# Designing a minibinder for a ricin-type lectin

The target is the ricin-type beta-trefoil lectin protein from Nonomuraea fuscirosea.

Target sequence: MNSINHREPRTDRPHVRRAVRLSAMLTLISSLVVSTGGSALASEASPSAREMAVGSRLVNGDGDTSGKCLENAGGRGGPSLQMAPCHTNAHQSWYFHQLGSGYVQIRSHDVDAADKCITSYGHGDPMRMEFCDGGDHQRWWTGRQASPGWMQLSASNPGFSVCLDVKEHGESNIVQAWECGASNQGNQLWKWHSVG

Starting binder sequence: DDDFSKKEKKNIAMALARMLVGYEGNLDGPEEKYEKTAKALKKLAKKADSFVEFVLYVIKFFKSKGVSLEDVQDMLINALILYENSDFDD

Computed backbone of the complex, before any changes:
């Protein structure tokens, strides 16, 4: 094991530079909206660079899911998904792989889940992480939004008009495919979220 | 040098298109509506010489669609977060 661990300043790492740029641009957006006639109350505080983190977690809109994040259960590339207490490990870190048509695959930053996609097996069935095959059961649309940022994630397959859903309106930790409900049904709403 | 590149602004435009299509509540035929909206926003991204200029074009465009300034701010913020949480194949 190398004996030298040197804590480097944040500015020479790509992810730190990207986070600093993101925070600066978020502040800029708030300033530009105010200058075009936006409400002063809406601009009370722009997040500082230290308070903004790239949000790679997905949280659910139901109050019973408070403090929980979407997780590839157990990590290591297994098939199960669940809601679990939020943490910083990669098996709670997600990204959208853009397909060009506006649909996405939902993939994990966990190297053990490389090339795996959130996959629907139909209404009432738990979601699984399966190898990405380009099929409609792995293609997701952001759907209708209750407000900016809160999104339904609906399967694009006409035979599977289902949403990513936390079972029993969030009381369960089971993440399933379920018929898409109203745009304000919290257990079917998802938002990008950052953890410290 | 801290500004977004032309390609980055184009990808942010695609994220904004999702925000606008979702804001309008369009679930039926979202691919066609998304394609039209994305084309319009990518044109603004190509026209803009900086991210500031792009944001100003986006504010004007979204206001013309009836989006309140508060919602425009939220959509811009969430589009950047979506952009940062996406990869894009070229």
């Amino acid at each position: 094991m190398n004996s030298i661990n040197h804590r480097e300043p944040r500015t020479d790492r790509p992810h730190v530079r990207r986070a600093v740029r993101l925070s600066a641009m978020l502040t800029l957006i708030s300033s530009l909206v105010v200058s075009t006639g936006g409400s002063a109350l809406a601009s009370e505080a722009s997040p500082s660079a230290r308070e903004m983190a790239v949000g790679s977690r997905l949280v659910n809109g139901d109050g019973d899911t408070s403090g929980k994040c979407l997780e590839n259960a157990g990590g290591r590339g297994g098939p199960s998904l669940q809601m679990a207490p939020c943490h910083t490990n990669a098996h709670q870190s997600w990204y959208f792989h853009q397909l060009g048509s506006g649909y996405v695959q939902i993939r994990s930053h966990d190297v053990d889940a490389a090339d795996k996609c959130i996959t629907s097996y139909g209404h009432g069935d738990p979601m699984r992480m399966e190898f990405c095959d380009g099929g409609d059961h792995q293609r997701w649309w952001t759907g209708r939004q209750a407000s900016p940022g809160w999104m339904q994630l609906s399967a694009s397959n006409p035979g599977f008009s289902v949403c990513l859903d936390v079972k029993e309106h969030g009381e369960s930790n089971i993440v399933q495919a379920w018929e898409c409900g109203a745009s304000n049904q919290g257990n079917q709403l998802w938002k990008w979220h950052s953890v410290g | 040098d801290d500004d977004f590149s032309k390609k980055e602004k184009k990808n942010i435009a695609m994220a904004l298109a999702r925000m606008l299509v979702g804001y309008e509540g369009n679930l039926d035929g979202p691919e066609e509506k998304y394609e039209k909206t994305a084309k319009a926003l990518k044109k603004l991204a190509k026209k803009a010489d900086s991210f500031v200029e792009f944001v100003l074009y986006v504010i004007k465009f979204f206001k013309s669609k009836g989006v309140s300034l508060e919602d425009v701010q939220d959509m811009l913020i969430n589009a950047l977060i979506l952009y940062e949480n996406s990869d894009f194949d070229d």

Nothing here is measured in a lab: every structure and outcome is a computed prediction.

## The binder's tail and its partners around target Q98

Q: Is the binder with R18→Y + S86→K predicted to retain less affinity than the starting design?

A: Yes, far less. In the starting design, our current lead, binder R18 in helix 1 hydrogen-bonds to target Q98 and the G102 backbone, while S86 in the tail also bonds to Q98. The variant has no reliable pose, so we cannot trace either replacement's effect.

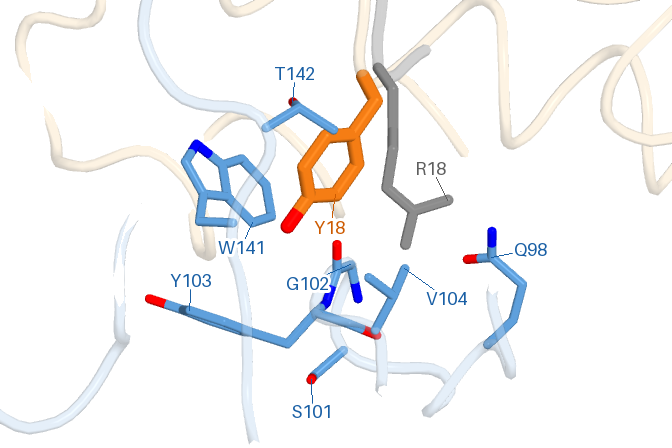
R18→Y overlaid on the earlier pose near target Q98, G102 and W141, with the old side chain gray, the new one orange and target residues blue. Dashes in these pictures mark polar contacts in a single prediction; the text follows the consensus of the predictions, so the two can differ.

Q: Does F51→M + S86→Y strengthen or weaken the modelled complex?

A: It weakens it greatly. Binder F51, in helix 3, rests against target M25 and I29. Methionine gives up that flat ring, and tyrosine is much bulkier than serine. Either could matter, but the variant's placement is too uncertain to tell.

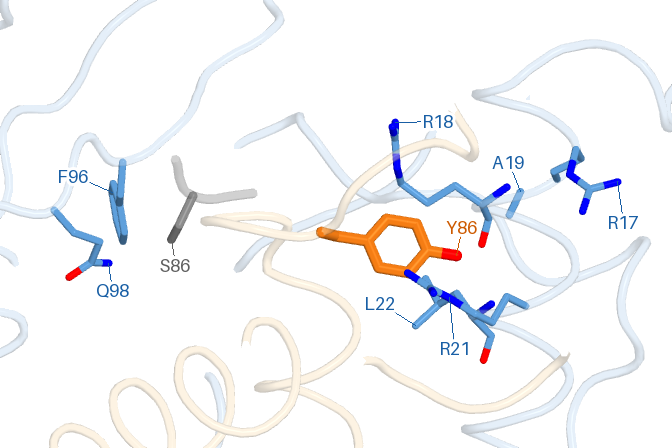
S86→Y overlaid on the earlier pose near target R18, F96 and Q98.

Q: Is the K63→R + S86→A variant predicted to be a stronger binder?

A: No, a far weaker one, again without a dependable pose. Binder K63 only grazes target T36, and arginine keeps its charge. Alanine, however, removes the hydroxyl that can bond to target Q98. Serine 86 is the common suspect in these steps, though it is never replaced alone.

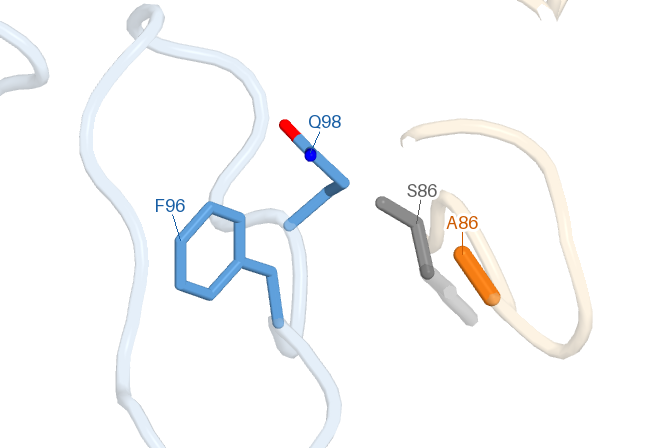
S86→A overlaid on the earlier pose near target F96 and Q98.

Q: What happens to predicted binding when the binder carries D87→L?

A: It probably stays level, and the lead stands. Leucine loses aspartate's contacts with target H97, which binder D89 now leans against. It keeps the contact with target Y95 and the backbone hydrogen bonds to F96 and Q98. The backbone seems to matter more here than the side chain.

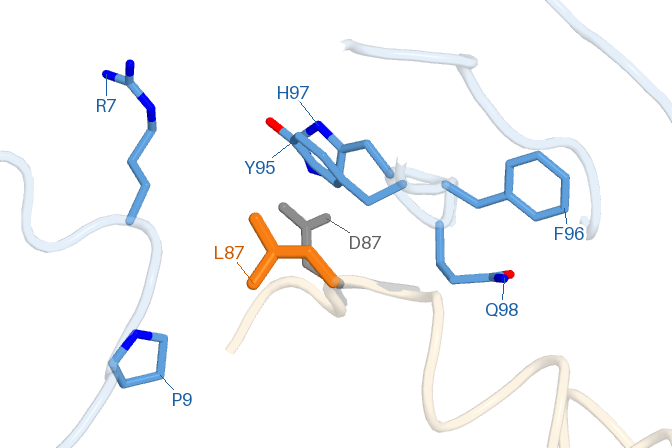
D87→L beside target Y95, F96, H97 and Q98.

Q: Does V21→F + F88→N cost us anything in predicted binding?

A: Yes, a great deal. In the lead, binder V21 sits against target W141, and F88 against Q98. The first site may be crowded and the second may miss its ring, but the variant yields no trustworthy pose to check.

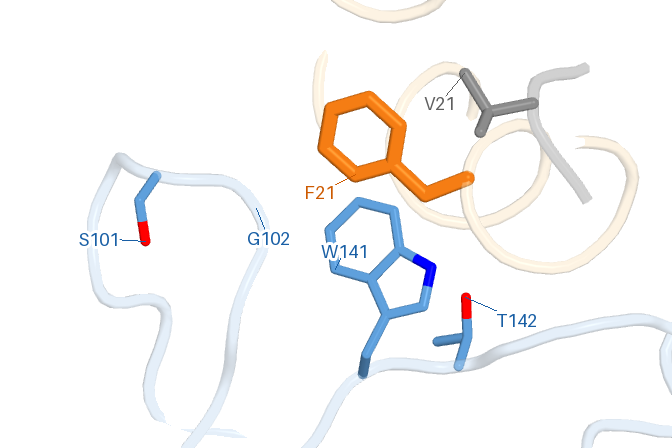
V21→F overlaid on the earlier pose near target G102, W141 and T142.

## Helices 3 and 4 along the target's helix

Q: A basic question, perhaps, but what does V52→E do to predicted affinity?

A: It raises it, and this variant becomes the current lead. Like valine, glutamate lies against target L28 and L32, presumably through its carbon stem. Elsewhere, binder E31 trades target S101 for a hydrogen bond to Y103, I59 reaches T36, and L27 leaves R144. The local contacts do not explain the gain.

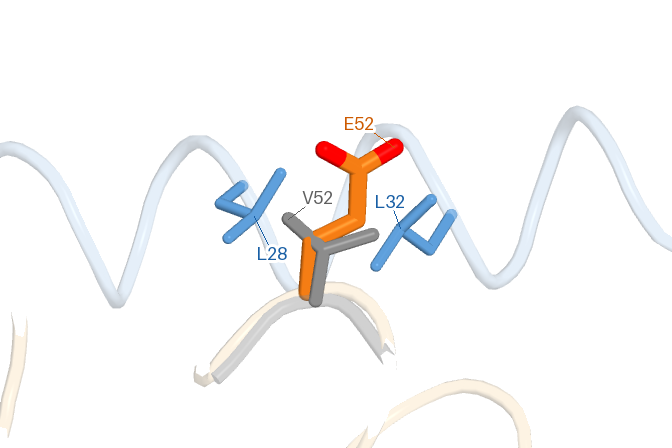
V52→E beside target L28 and L32.

Q: Is Q73→K + L82→M predicted to retain less affinity than the current lead?

A: No, it holds more, and both helix 4 replacements carry forward. Lysine gives up glutamine's hydrogen bond to target S30 but lies against S30 and V33. Methionine keeps leucine's contact with target F96. Flexible side chains may fit these surfaces better, but neither replacement can claim the credit alone.

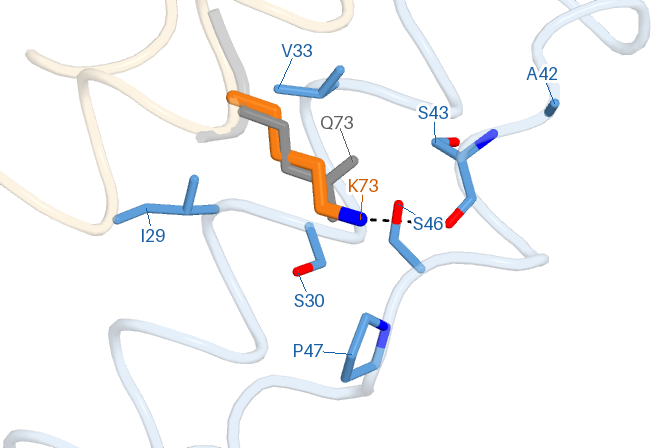
Q73→K near target I29, S30 and V33.

Q: Does E52→K strengthen or weaken the modelled complex?

A: Neither, so the lead keeps glutamate. Lysine covers the same target residues, L28 and L32. Since reversing the charge makes little difference, the position may favor a long stem with a polar tip of either sign.

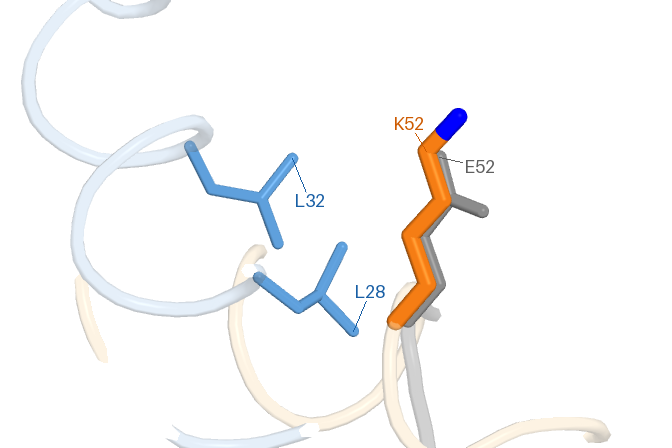
E52→K beside target L28 and L32.

Q: Is the F51→V + I59→F variant expected to bind more strongly?

A: No, more weakly. Binder F51 covers target M25 and I29, whereas valine merely brushes M25 and L28. At binder position 59, phenylalanine keeps target L32 but loses V33. Both stay hydrophobic, so poorer shape matching is a plausible cause, although we cannot divide the blame.

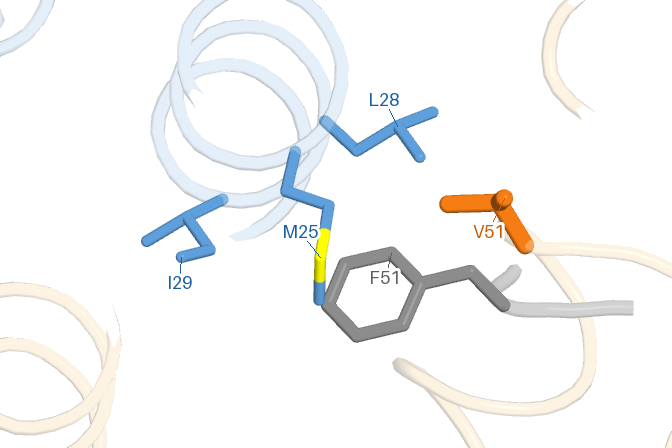
F51→V near target M25, L28 and I29.

Q: What happens to predicted binding with E52→K + E84→V?

A: It probably improves, and this pair enters the current lead. Lysine 52 again touches target L28 and L32. Binder E84, late in helix 4, forms a salt bridge with target R18 and touches L22; valine instead nestles against target R18, A19 and L22.

Because E52→K alone is neutral on the same lead, valine is the likely source of the gain. A compact nonpolar group may suit this patch better than a charge, which is costly to strip of water.

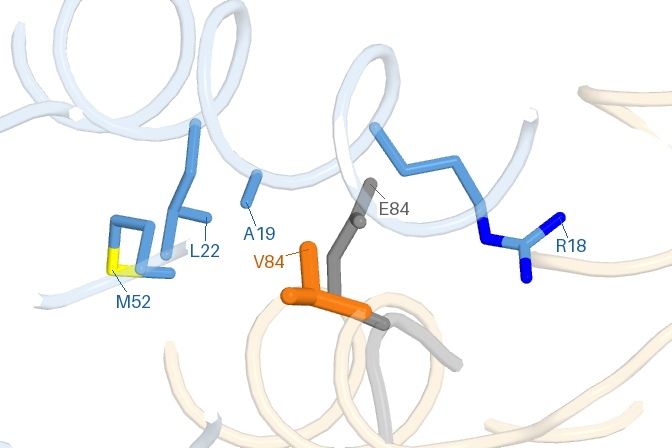
E84→V beside target R18, A19 and L22.

## Helix 1 and target R17 and R21

Q: Does E8→R cost the binder anything in predicted binding?

A: Yes, the loss is large. Binder E8 forms salt bridges with target R17 and R21. Arginine removes them and puts a positive charge beside R21, so attraction presumably turns into repulsion. Binder D3 also loses its backbone hydrogen bond to R21.

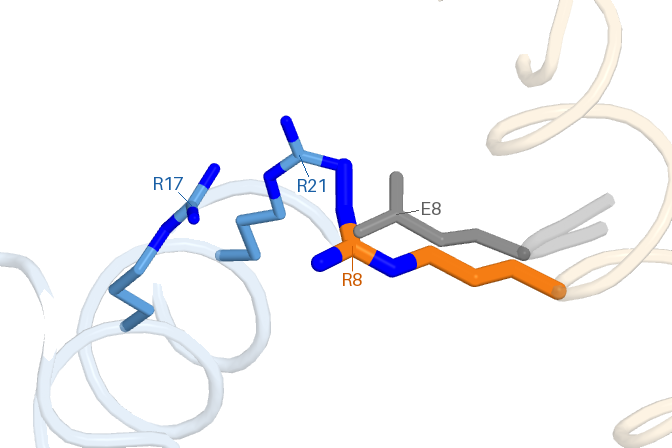
E8→R beside target R17 and R21.

## The target's loops and the binder's helix 4 and tail

Q: Simply put, what does M75→H do to predicted affinity?

A: It reduces it. Binder M75 rests on target P148, while histidine finds no lasting contact. Binder D71 also slips off P148, and M82 off T142. A flexible, nonpolar side chain probably suits the proline ring better than a rigid, polar one.

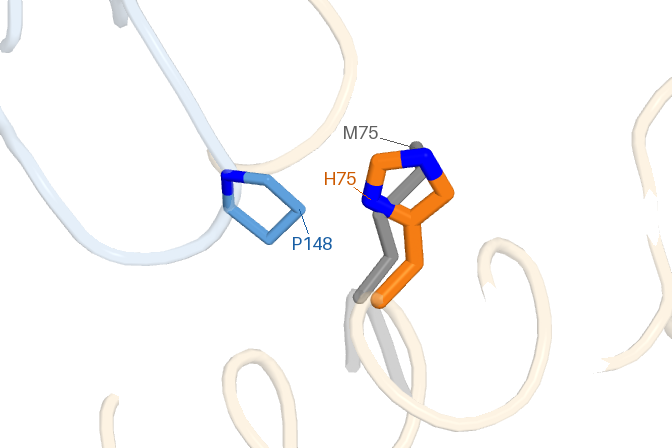
M75→H near target P148.

Q: Is G29→P + F88→Q predicted to retain less affinity than the current lead?

A: Yes, much less. Proline, in the binder loop after helix 1, gains a backbone hydrogen bond to target Y103 and settles against W141, residues that glycine hardly reaches. Glutamine loses F88's contact with target Q98 and its backbone bond to target R18. Binder D71 and M75 also leave P148. A stiffer loop or the missing ring could be responsible.

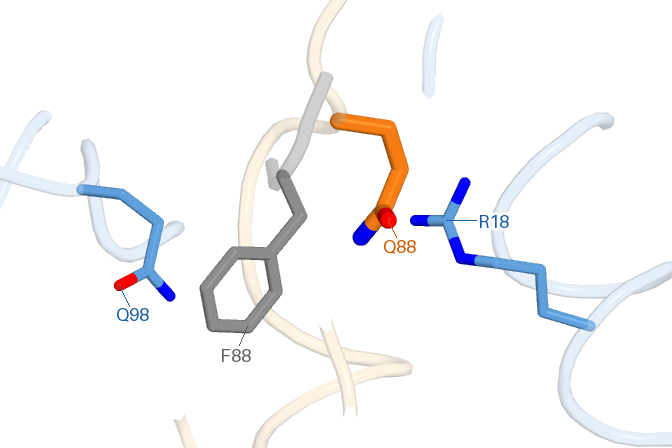
F88→Q near target R18 and Q98.

Q: Does I77→M strengthen or weaken the modelled complex?

A: It weakens it sharply, although both side chains touch target L26. Farther away, binder G22 loses its backbone bond to target Q145, V84 leaves A19, and D87 loses a bond to the Q98 backbone, while other contacts appear. Branched isoleucine may help seat helix 4, but the contacts do not clearly account for so large a drop.

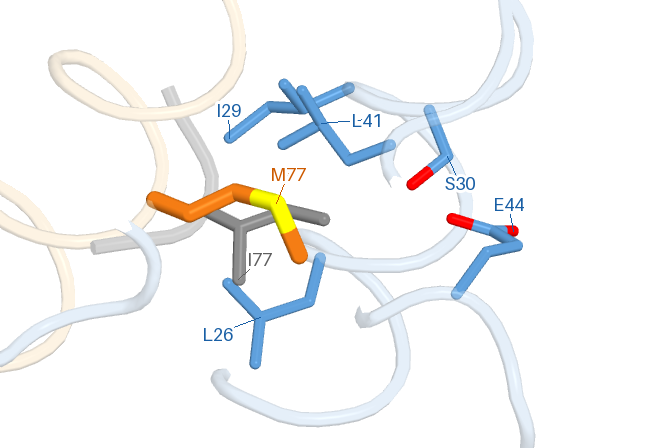
I77→M near target L26, I29 and S30.

Q: Is the D71→K variant a stronger binder in the prediction?

A: No, a weaker one. Binder D71 sits against target P148, whereas lysine makes no stable contact. Binder E31 gains a salt bridge with target R139, apparently without making up the difference. As with M75→H, the decline accompanies lost contact with P148.

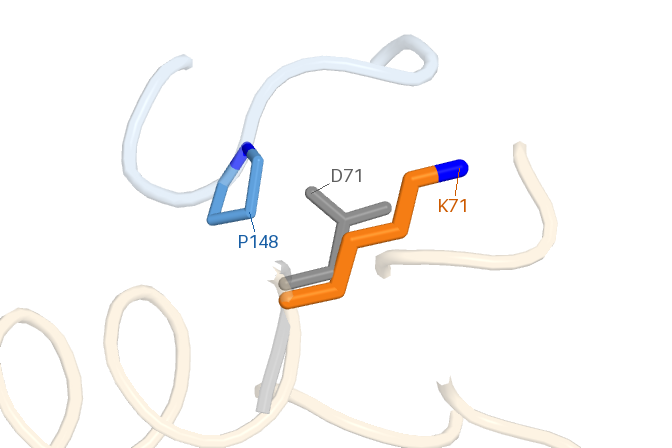
D71→K near target P148.

## Helix 1 and the loop that follows it

Q: What happens to predicted binding when the binder carries R18→Q + L27→F?

A: It probably stays level, so the lead is unchanged. Glutamine keeps the hydrogen bond to target Q98 but loses arginine's contacts with G102 and W141. Phenylalanine keeps target R144 but loses leucine's contacts with Q152 and C180. Those lost contacts look dispensable, unless the replacements offset each other.

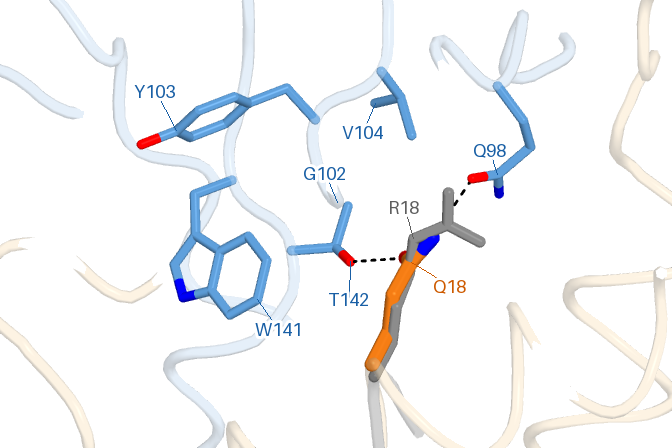
R18→Q near target Q98, G102 and W141.

## The whole interface

The best design overall carries V52→K + Q73→K + L82→M + E84→V and is predicted to bind far better than the start, with a confidently modelled interface.

Final binder sequence: DDDFSKKEKKNIAMALARMLVGYEGNLDGPEEKYEKTAKALKKLAKKADSFKEFVLYVIKFFKSKGVSLEDVKDMLINALIMYVNSDFDD

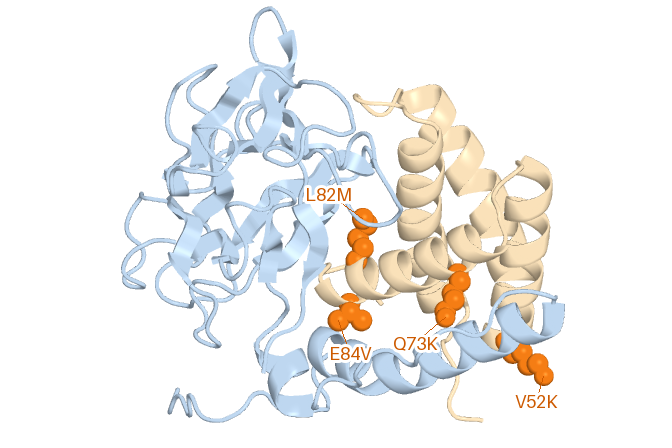
The final complex, with the target pale blue, the binder pale orange and side chains that differ from the start as orange spheres.

Q: What do the predictions favor in a binder for this target?

A: They favor well-fitted nonpolar side chains along the target's helix: binder F51 and I59 against the stretch from M25 to V33, isoleucine at 77 against L26, and valine at 84 against target R18, A19 and L22. Binder position 52 accepts a long side chain of either charge, and K73 and M82 are favored as a pair.

They also favor an acidic residue at binder position 8, facing target R17 and R21, and keeping binder D71 and M75 against target P148. In the tail, backbone pairing with the target strand at F96 persists while position 87 tolerates leucine. Keeping binder S86, F88 and a hydrogen-bonding side chain at 18 beside target Q98 looks prudent, though that evidence comes only from paired replacements.

The predictions argue against a positive charge at binder position 8, side chains that abandon target P148, and assuming that one hydrophobic residue can stand in for another.